# Mutating a nanobody against UPF0147 protein GXO28_07170

The target is UPF0147 protein GXO28_07170 from Methanopyri.

Target sequence: MTDYSQIFEQCRQLLDERIIQDDQIPRNVRRAAKKAIEILEDEGQSPGVRASTAISTLEEVVNDQNTPEYARPVLLQVIAALEQVRDEV

Starting nanobody, numbered sequentially along the chain: EVQLQASGGGFVQPGGSLRLSCAASGAISSISAMGWFRQAPGKEREFVSAIIASSPTKHYYADSVKGRFTISRDNSKNTVYLQMNSLRAEDTATYYCAWLPLNETSLGKRYWGQGTQVTVSS

This is the structural model for those sequences.
Amino acid sequence: MTDYSQIFEQCRQLLDERIIQDDQIPRNVRRAAKKAIEILEDEGQSPGVRASTAISTLEEVVNDQNTPEYARPVLLQVIAALEQVRDEV
Amino acid sequence: EVQLQASGGGFVQPGGSLRLSCAASGAISSISAMGWFRQAPGKEREFVSAIIASSPTKHYYADSVKGRFTISRDNSKNTVYLQMNSLRAEDTATYYCAWLPLNETSLGKRYWGQGTQVTVSS
């Protein structure tokens, strides 16, 4: 069994602590992070589908010109981890 | 510990080209985003481009460089390249490569290389 649940928890923690809890980050970026967490927590979908859908959600904001530059590395870290789950299942 | 060595910077005329390299060494254990950021004097460090190690066809570019810069990776060497074409004065900056892992011991950490200077001037 892939360690997807550990990866998803790490992604949730990073998104919550570094994006959602930072009120200087624009609402659309924080909302995308919240939606990604909801997607990752939807146990009615396979881990691969959850990872793919969360990646798509985060990609909408990673290149958004209003996304603060310090937030982009965080979003890329989460995307990179989720890509591993997508590729393994 | 991961160490990053950025190279390939230099002095170039507007319209010219440069190719940056970022070699990673050390305990690179897993999936990461690798990429480039730049910082001009008096400005914040800004995102330039990134590639996802596990999905090397996934490329990300800042709007200001899209169409002019191409990121690529040599899987056999743990090396990321940034091909910079049609350079402009606004591209003058110190360019930093980054390895952006997500794992238990480095959650939220980023590894930065030493910068390489790119100067675009007549």

All structures and outcomes here come from a structure prediction model, and none has been measured at the bench.

## Round 1: N103D

We begin with N103D. Predicted outcome: a gain of affinity. This CDR3 residue only grazes the target's Q10, whether it is asparagine or aspartate, so the mutation adds a negative charge without an obvious new partner. Elsewhere, the binder's S55 gains a hydrogen bond to target D87, while its I52 loses contact with target I79. These small shifts do not really explain the gain. The N103D design becomes the current lead.

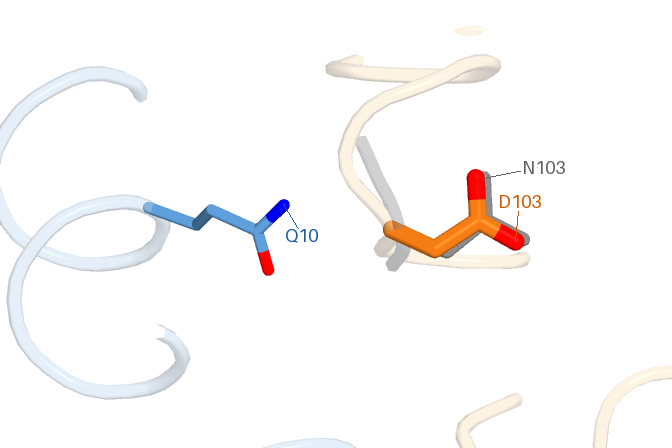
N103D beside target Q10, with the old side chain in gray, the new one in orange and target residues in blue. Dashes in these pictures mark polar contacts in a single prediction; the text follows the consensus of the predictions, so the two can differ.

## Round 2: S55T

With S55T, the binder is predicted to perform like the current lead. In CDR2, the serine rests against target E83 and hydrogen-bonds to D87; threonine keeps a hydroxyl but bonds to E83 instead. In CDR3, R110 gains a hydrogen bond to target Q77, and L107 slips off target Q10. Trading one acidic partner for another appears to be an even exchange, and S55 stays.

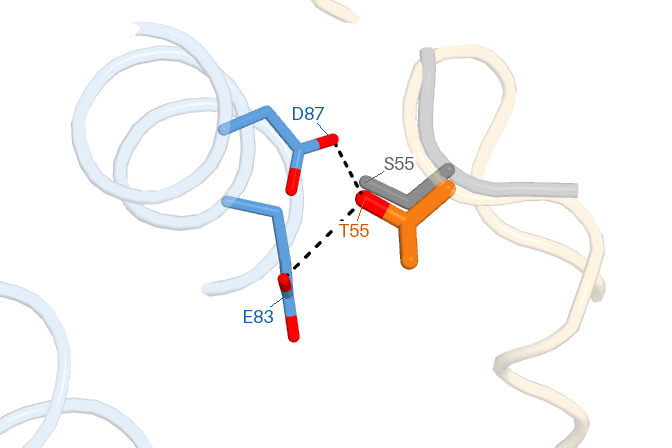
S55T with target E83 and D87.

## Round 3: L102P

For L102P, the model expects binding to fall. Proline keeps the contact that this CDR3 leucine makes with target A81, but the binder's I31 comes away from target A81 and Q84, and its S55 loses the bond to D87. Proline restricts the backbone and has less reach, which may change how the neighboring loops settle on the target. We keep the leucine.

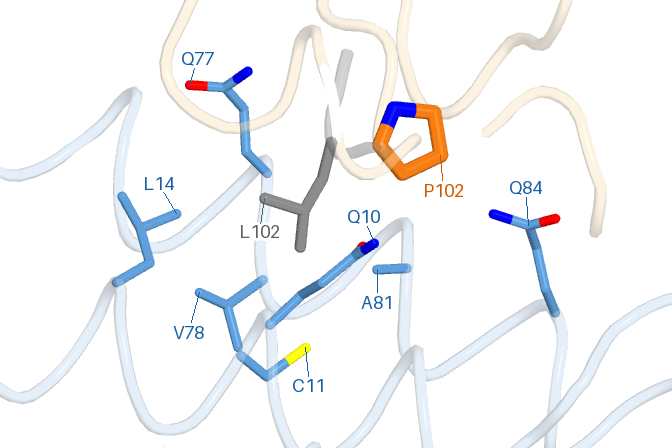
L102P among target Q10, C11, L14, Q77, V78, A81 and Q84.

## Round 4: I31T

Next is I31T. Predicted outcome: essentially no change in affinity. The CDR1 isoleucine lies against target A81 and Q84, whereas the smaller, more polar threonine touches only Q84. The A81 contact seems dispensable, at least when the replacement is compact and uncharged. The current lead retains I31.

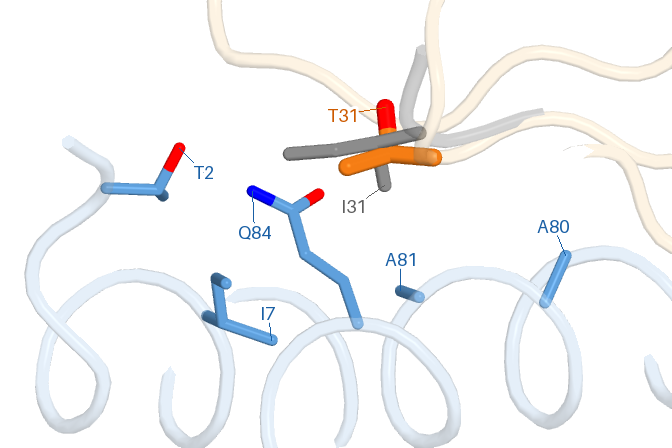
I31T near target A80, A81 and Q84.

## Round 5: L100P

Carrying L100P, the binder is predicted to fall far short of the current lead. L100, in CDR3, nestles against P73, L76 and Q77 on a target helix, a largely nonpolar patch well suited to leucine. With proline, the model cannot place the binder reliably, so there are no new contacts to interpret. Lost packing, a distorted loop backbone or both could be responsible. The mutation is dropped.

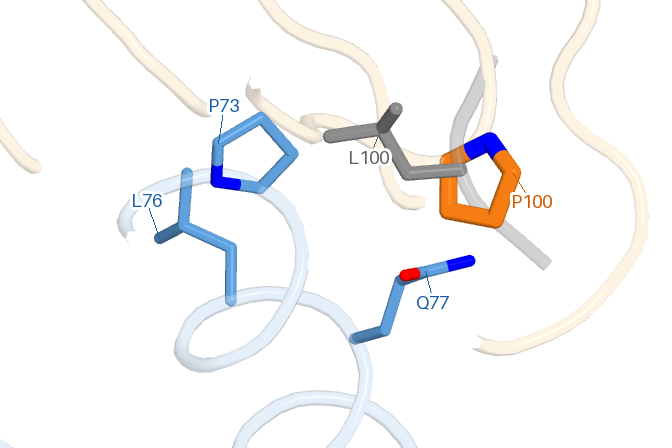
L100P, with the variant laid onto the earlier design's pose, beside target P73, L76 and Q77.

## Round 6: S55V

For S55V, the model expects binding to hold. Valine still touches target E83 but has no hydroxyl to offer D87, and the binder's K58 also loses its packing against E83. Together with the threonine result, this suggests that the hydrogen bond from position 55 is worth little. The current lead is unchanged.

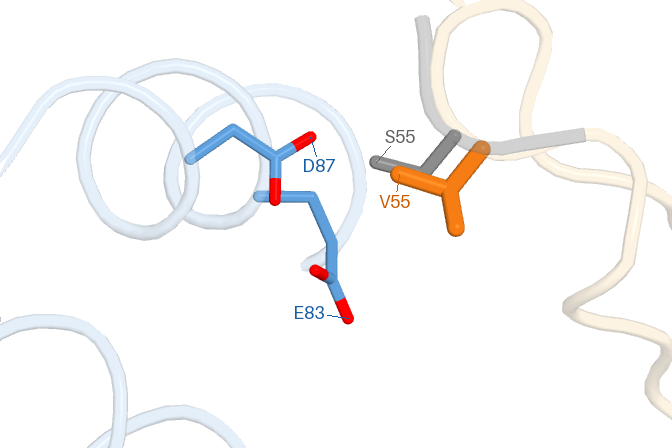
S55V alongside target E83 and D87.

## Round 7: L107G

Now comes L107G. Predicted outcome: higher affinity. The CDR3 leucine lies against target Q10 and L14, and glycine makes no lasting contact of its own. However, the binder's L102 now reaches L14, and in the framework, E44 meets target E69 and Y61 forms a backbone hydrogen bond to target N63. The binder gives up the bond from S55 to D87 and the packing of R110 on P73.

A plausible reading is that removing the side chain, and freeing the backbone, lets L102 settle into the space and the whole domain seat better. N103D/L107G is now the current lead.

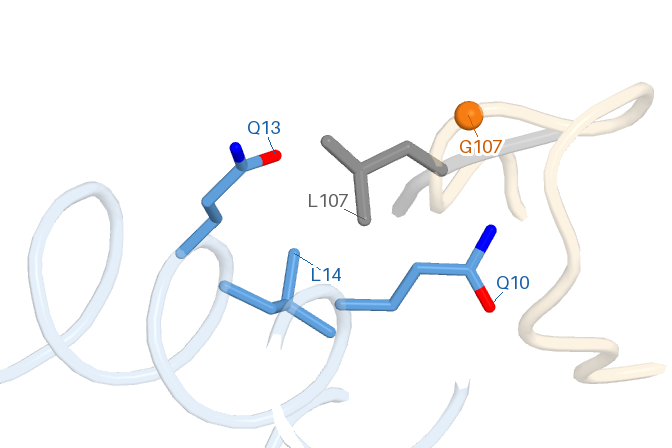
L107G with target Q10, Q13 and L14.

## Round 8: K58I

With K58I, the binder is predicted to underperform the current lead by a wide margin. This CDR2 lysine forms salt bridges with target E59 and E83, although it also sits near the positive R86. Isoleucine preserves only the packing against E83. The binder's Y60 picks up target I79 and its R110 returns to P73, while L102 leaves Q10. The added packing is apparently no substitute for a positive charge between the glutamates, and K58 is kept.

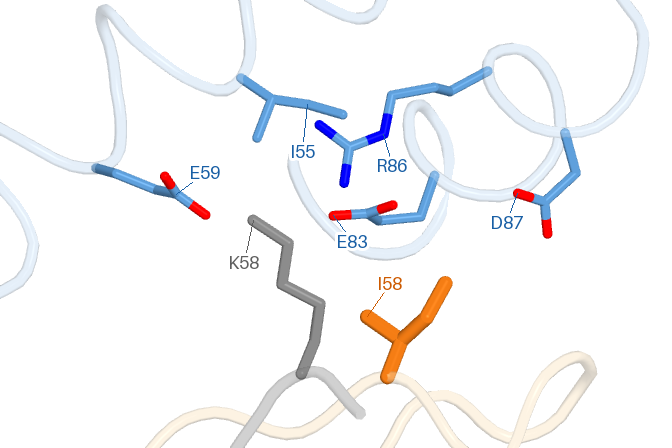
K58I among target I55, E59, E83, R86 and D87.

## Round 9: L100Q

For L100Q, the model expects binding to fall sharply. As with proline, no trustworthy pose emerges once the leucine is taken off target P73, L76 and Q77. Glutamine does not constrain the backbone as proline does, so the simplest explanation for both results is that this patch needs a substantial hydrophobic side chain. L100 stays.

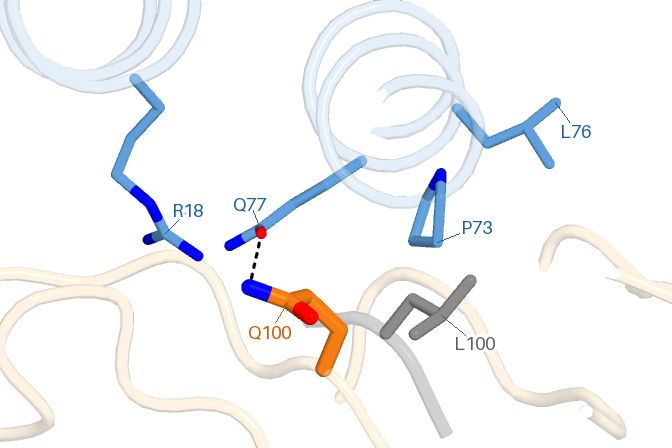
L100Q with target R18, P73, L76 and Q77.

## Round 10: D103N

D103N restores the starting residue. Predicted outcome: a large loss of affinity. In the current lead, D103 makes a backbone hydrogen bond with target Q10, and asparagine also bonds to Q10. The losses lie elsewhere: binder E44 leaves target E69, Y61 loses its bond to N63, and L102 comes off C11.

This agrees with round 1 in favoring aspartate. Since the local contacts offer little explanation, I suspect an effect on loop shape or overall charge. D103 is retained.

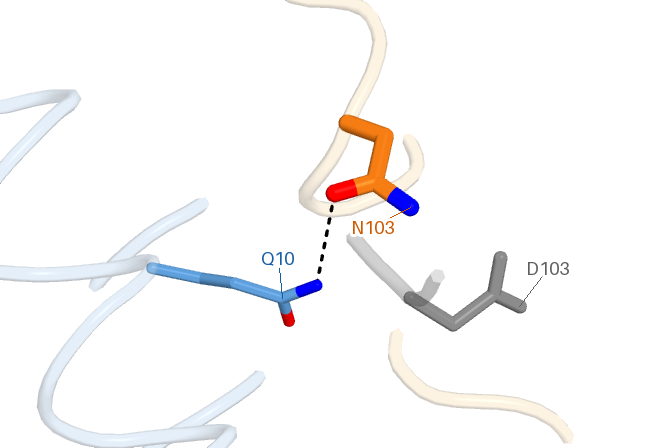
D103N beside target Q10, with the old binder laid onto the new pose.

## Round 11: L102V

Given L102V, the binder is predicted to underperform the current lead. By now L102 fills a pocket between target helices, lined by Q10, C11, L14, Q77, V78 and A81. Valine keeps only Q77 and A81, presumably because it is too short to bridge across. Binder E44 and K58 also lose packing against target E69 and E83 respectively, though E46 moves away from the like charge of E69. Leucine remains in place.

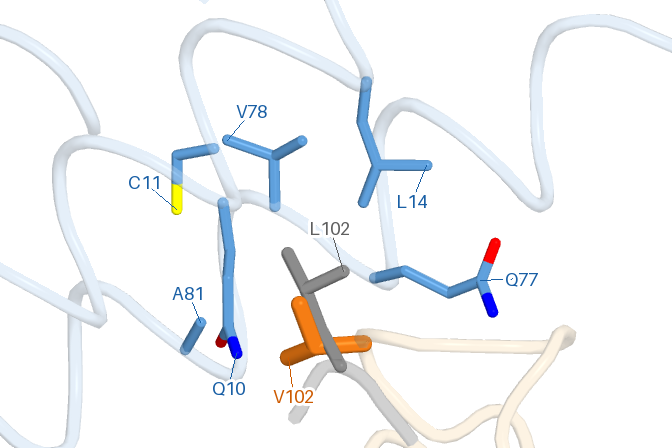
L102V among target Q10, C11, L14, Q77, V78 and A81.

## Round 12: S55K

For S55K, the model expects binding to stay about level. Lysine might seem a natural partner for target E83 and D87, but it simply rests against E83, as serine does, and forms no salt bridge. The binder's K58 loses its own packing there. Position 55 looks tolerant of quite different chemistries, and we stay with serine.

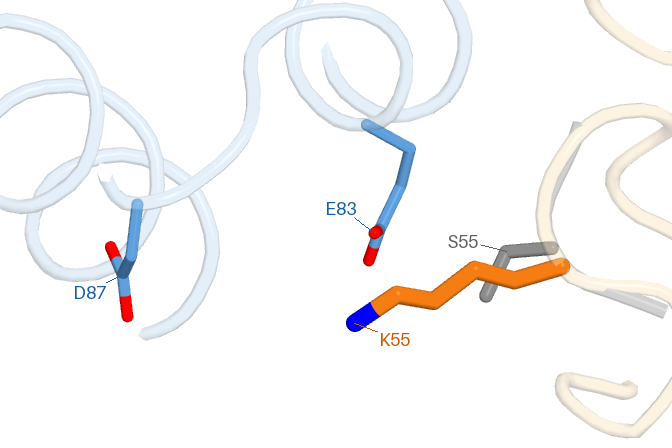
S55K next to target E83 and D87.

## Round 13: P56R

We turn to P56R. Predicted outcome: a gain of affinity. The CDR2 proline has no persistent target contact, and the arginine lands near target R86, a like charge that should, if anything, repel it. Its neighbors do better: binder I52 regains target I79, and S55 bonds to D87 through both backbone and side chain.

Removing proline may let the loop fit more closely, or the added charge may suit this mostly acidic region. The position 55 variants make me reluctant to credit the serine's side-chain bond alone. N103D/L107G/P56R becomes the current lead.

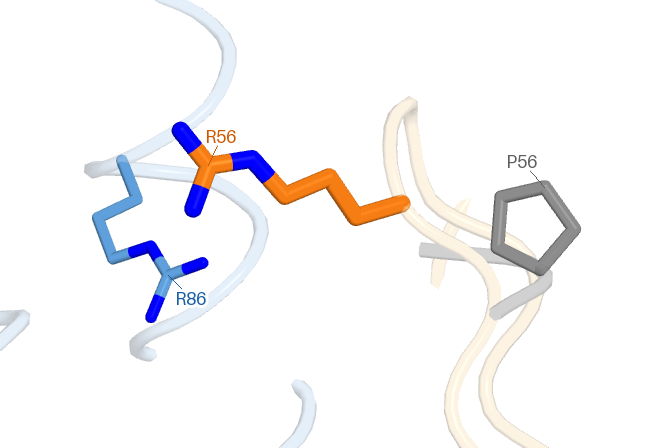
P56R near target R86, with the old binder laid onto the new pose.

## Round 14: I31K

With I31K, the binder is predicted to do far worse than the current lead. The isoleucine now touches target E83 and Q84, while lysine keeps only Q84 and makes no salt bridge. The binder's R56 does gain one with E83, but E104 loses its hydrogen bond to target Q6. Since threonine was tolerated earlier, the trouble is probably lysine's length or charge rather than polarity as such. I31 is kept.

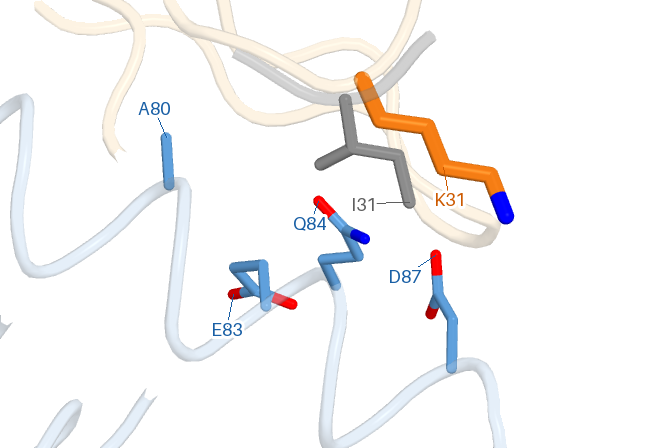
I31K with target A80, E83, Q84 and D87.

## Round 15: A53S

For A53S, the model expects binding to hold steady. Neither alanine nor serine at this CDR2 position keeps any contact with the target, and the rest of the interface is undisturbed. That fits a small change made away from the binding surface. The current lead keeps its alanine.

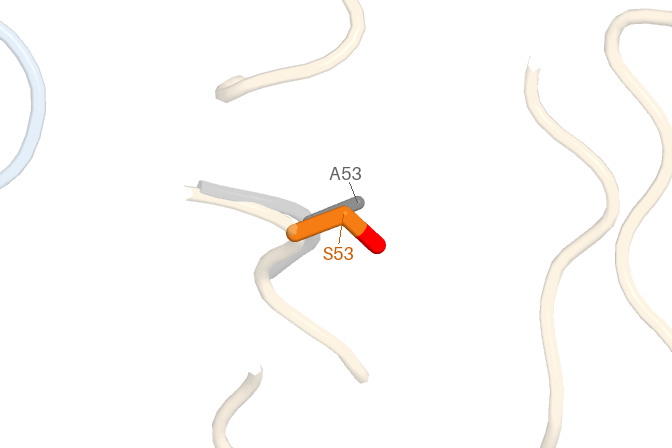
A53S, with no target residue close enough to be drawn.

## Round 16: K109T

Here we have K109T. Predicted outcome: a steep drop in affinity. The CDR3 lysine merely brushes target Q77, and threonine has no regular contact, which hardly accounts for so large an effect. Further away, binder Y61 and E104 lose their hydrogen bonds to target N63 and Q6, and E46 shifts away from target E69. The lysine may support the loop's shape or supply useful charge against an acidic target. It stays.

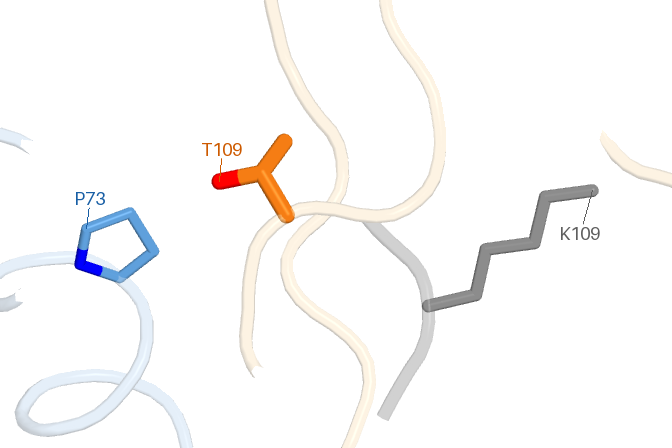
K109T near target P73, with the old binder laid onto the new pose.

## Round 17: L102I

With L102I, the binder is predicted to trail the current lead by a long way. Isoleucine keeps target Q10, L14 and A81 and picks up Q77, but loses C11 and V78. The binder's L100 also comes off target L76.

Leucine and isoleucine are the same size, so shape is the likely issue: branching next to the backbone may keep the side chain from entering the pocket fully. Valine shares that branching, and proline also lacks leucine's reach. We keep L102.

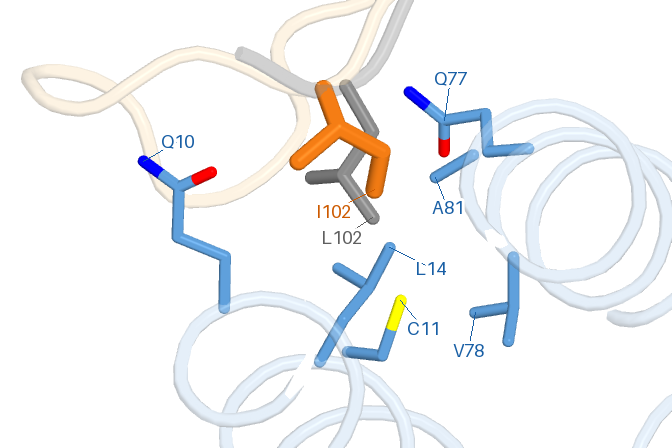
L102I among target Q10, C11, L14, Q77, V78 and A81.

## The final design

The best design carries P56R/N103D/L107G. It is predicted to bind far better than the starting nanobody, and its interface is modelled with confidence.

Final sequence: EVQLQASGGGFVQPGGSLRLSCAASGAISSISAMGWFRQAPGKEREFVSAIIASSRTKHYYADSVKGRFTISRDNSKNTVYLQMNSLRAEDTATYYCAWLPLDETSGGKRYWGQGTQVTVSS

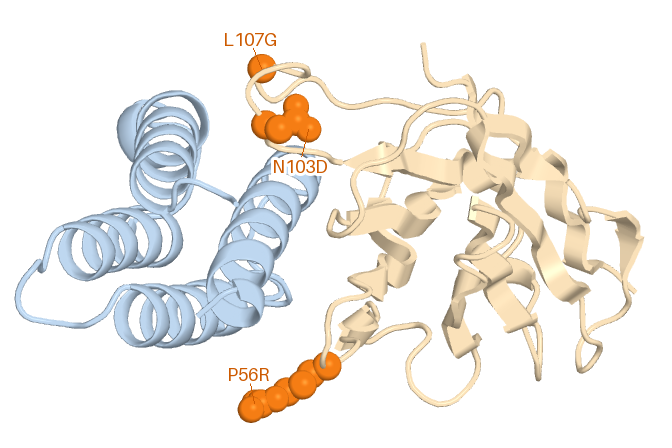
The whole final complex, with the target in pale blue, the binder in pale orange and the side chains that differ from the start as orange spheres.

## What this target wants from a binder

The predictions favor a hydrophobic center built on CDR3 leucines: L100 against target P73, L76 and Q77, and L102 reaching toward target C11, L14 and V78. Binder A33, F37, F47, A50, I52 and Y60 extend the packing along the same face, though none is tested by mutation here.

Around that center, the model prefers a positive residue at binder position 58, paired with target E59 and E83. It also favors R56, D103, G107 and K109, whose benefits appear largely indirect, perhaps through loop shape or charge. Binder position 31 accepts compact, uncharged isoleucine or threonine, position 55 tolerates every replacement tried, and position 53 takes alanine or serine.

The changes predicted to weaken binding are proline or glutamine at binder position 100, proline or a beta-branched residue at 102, lysine at 31, and removal of the charge at 58, 103 or 109. An extra contact is no guarantee of a gain, and a contact is worth giving up when the rest of the binder is predicted to fit better without it.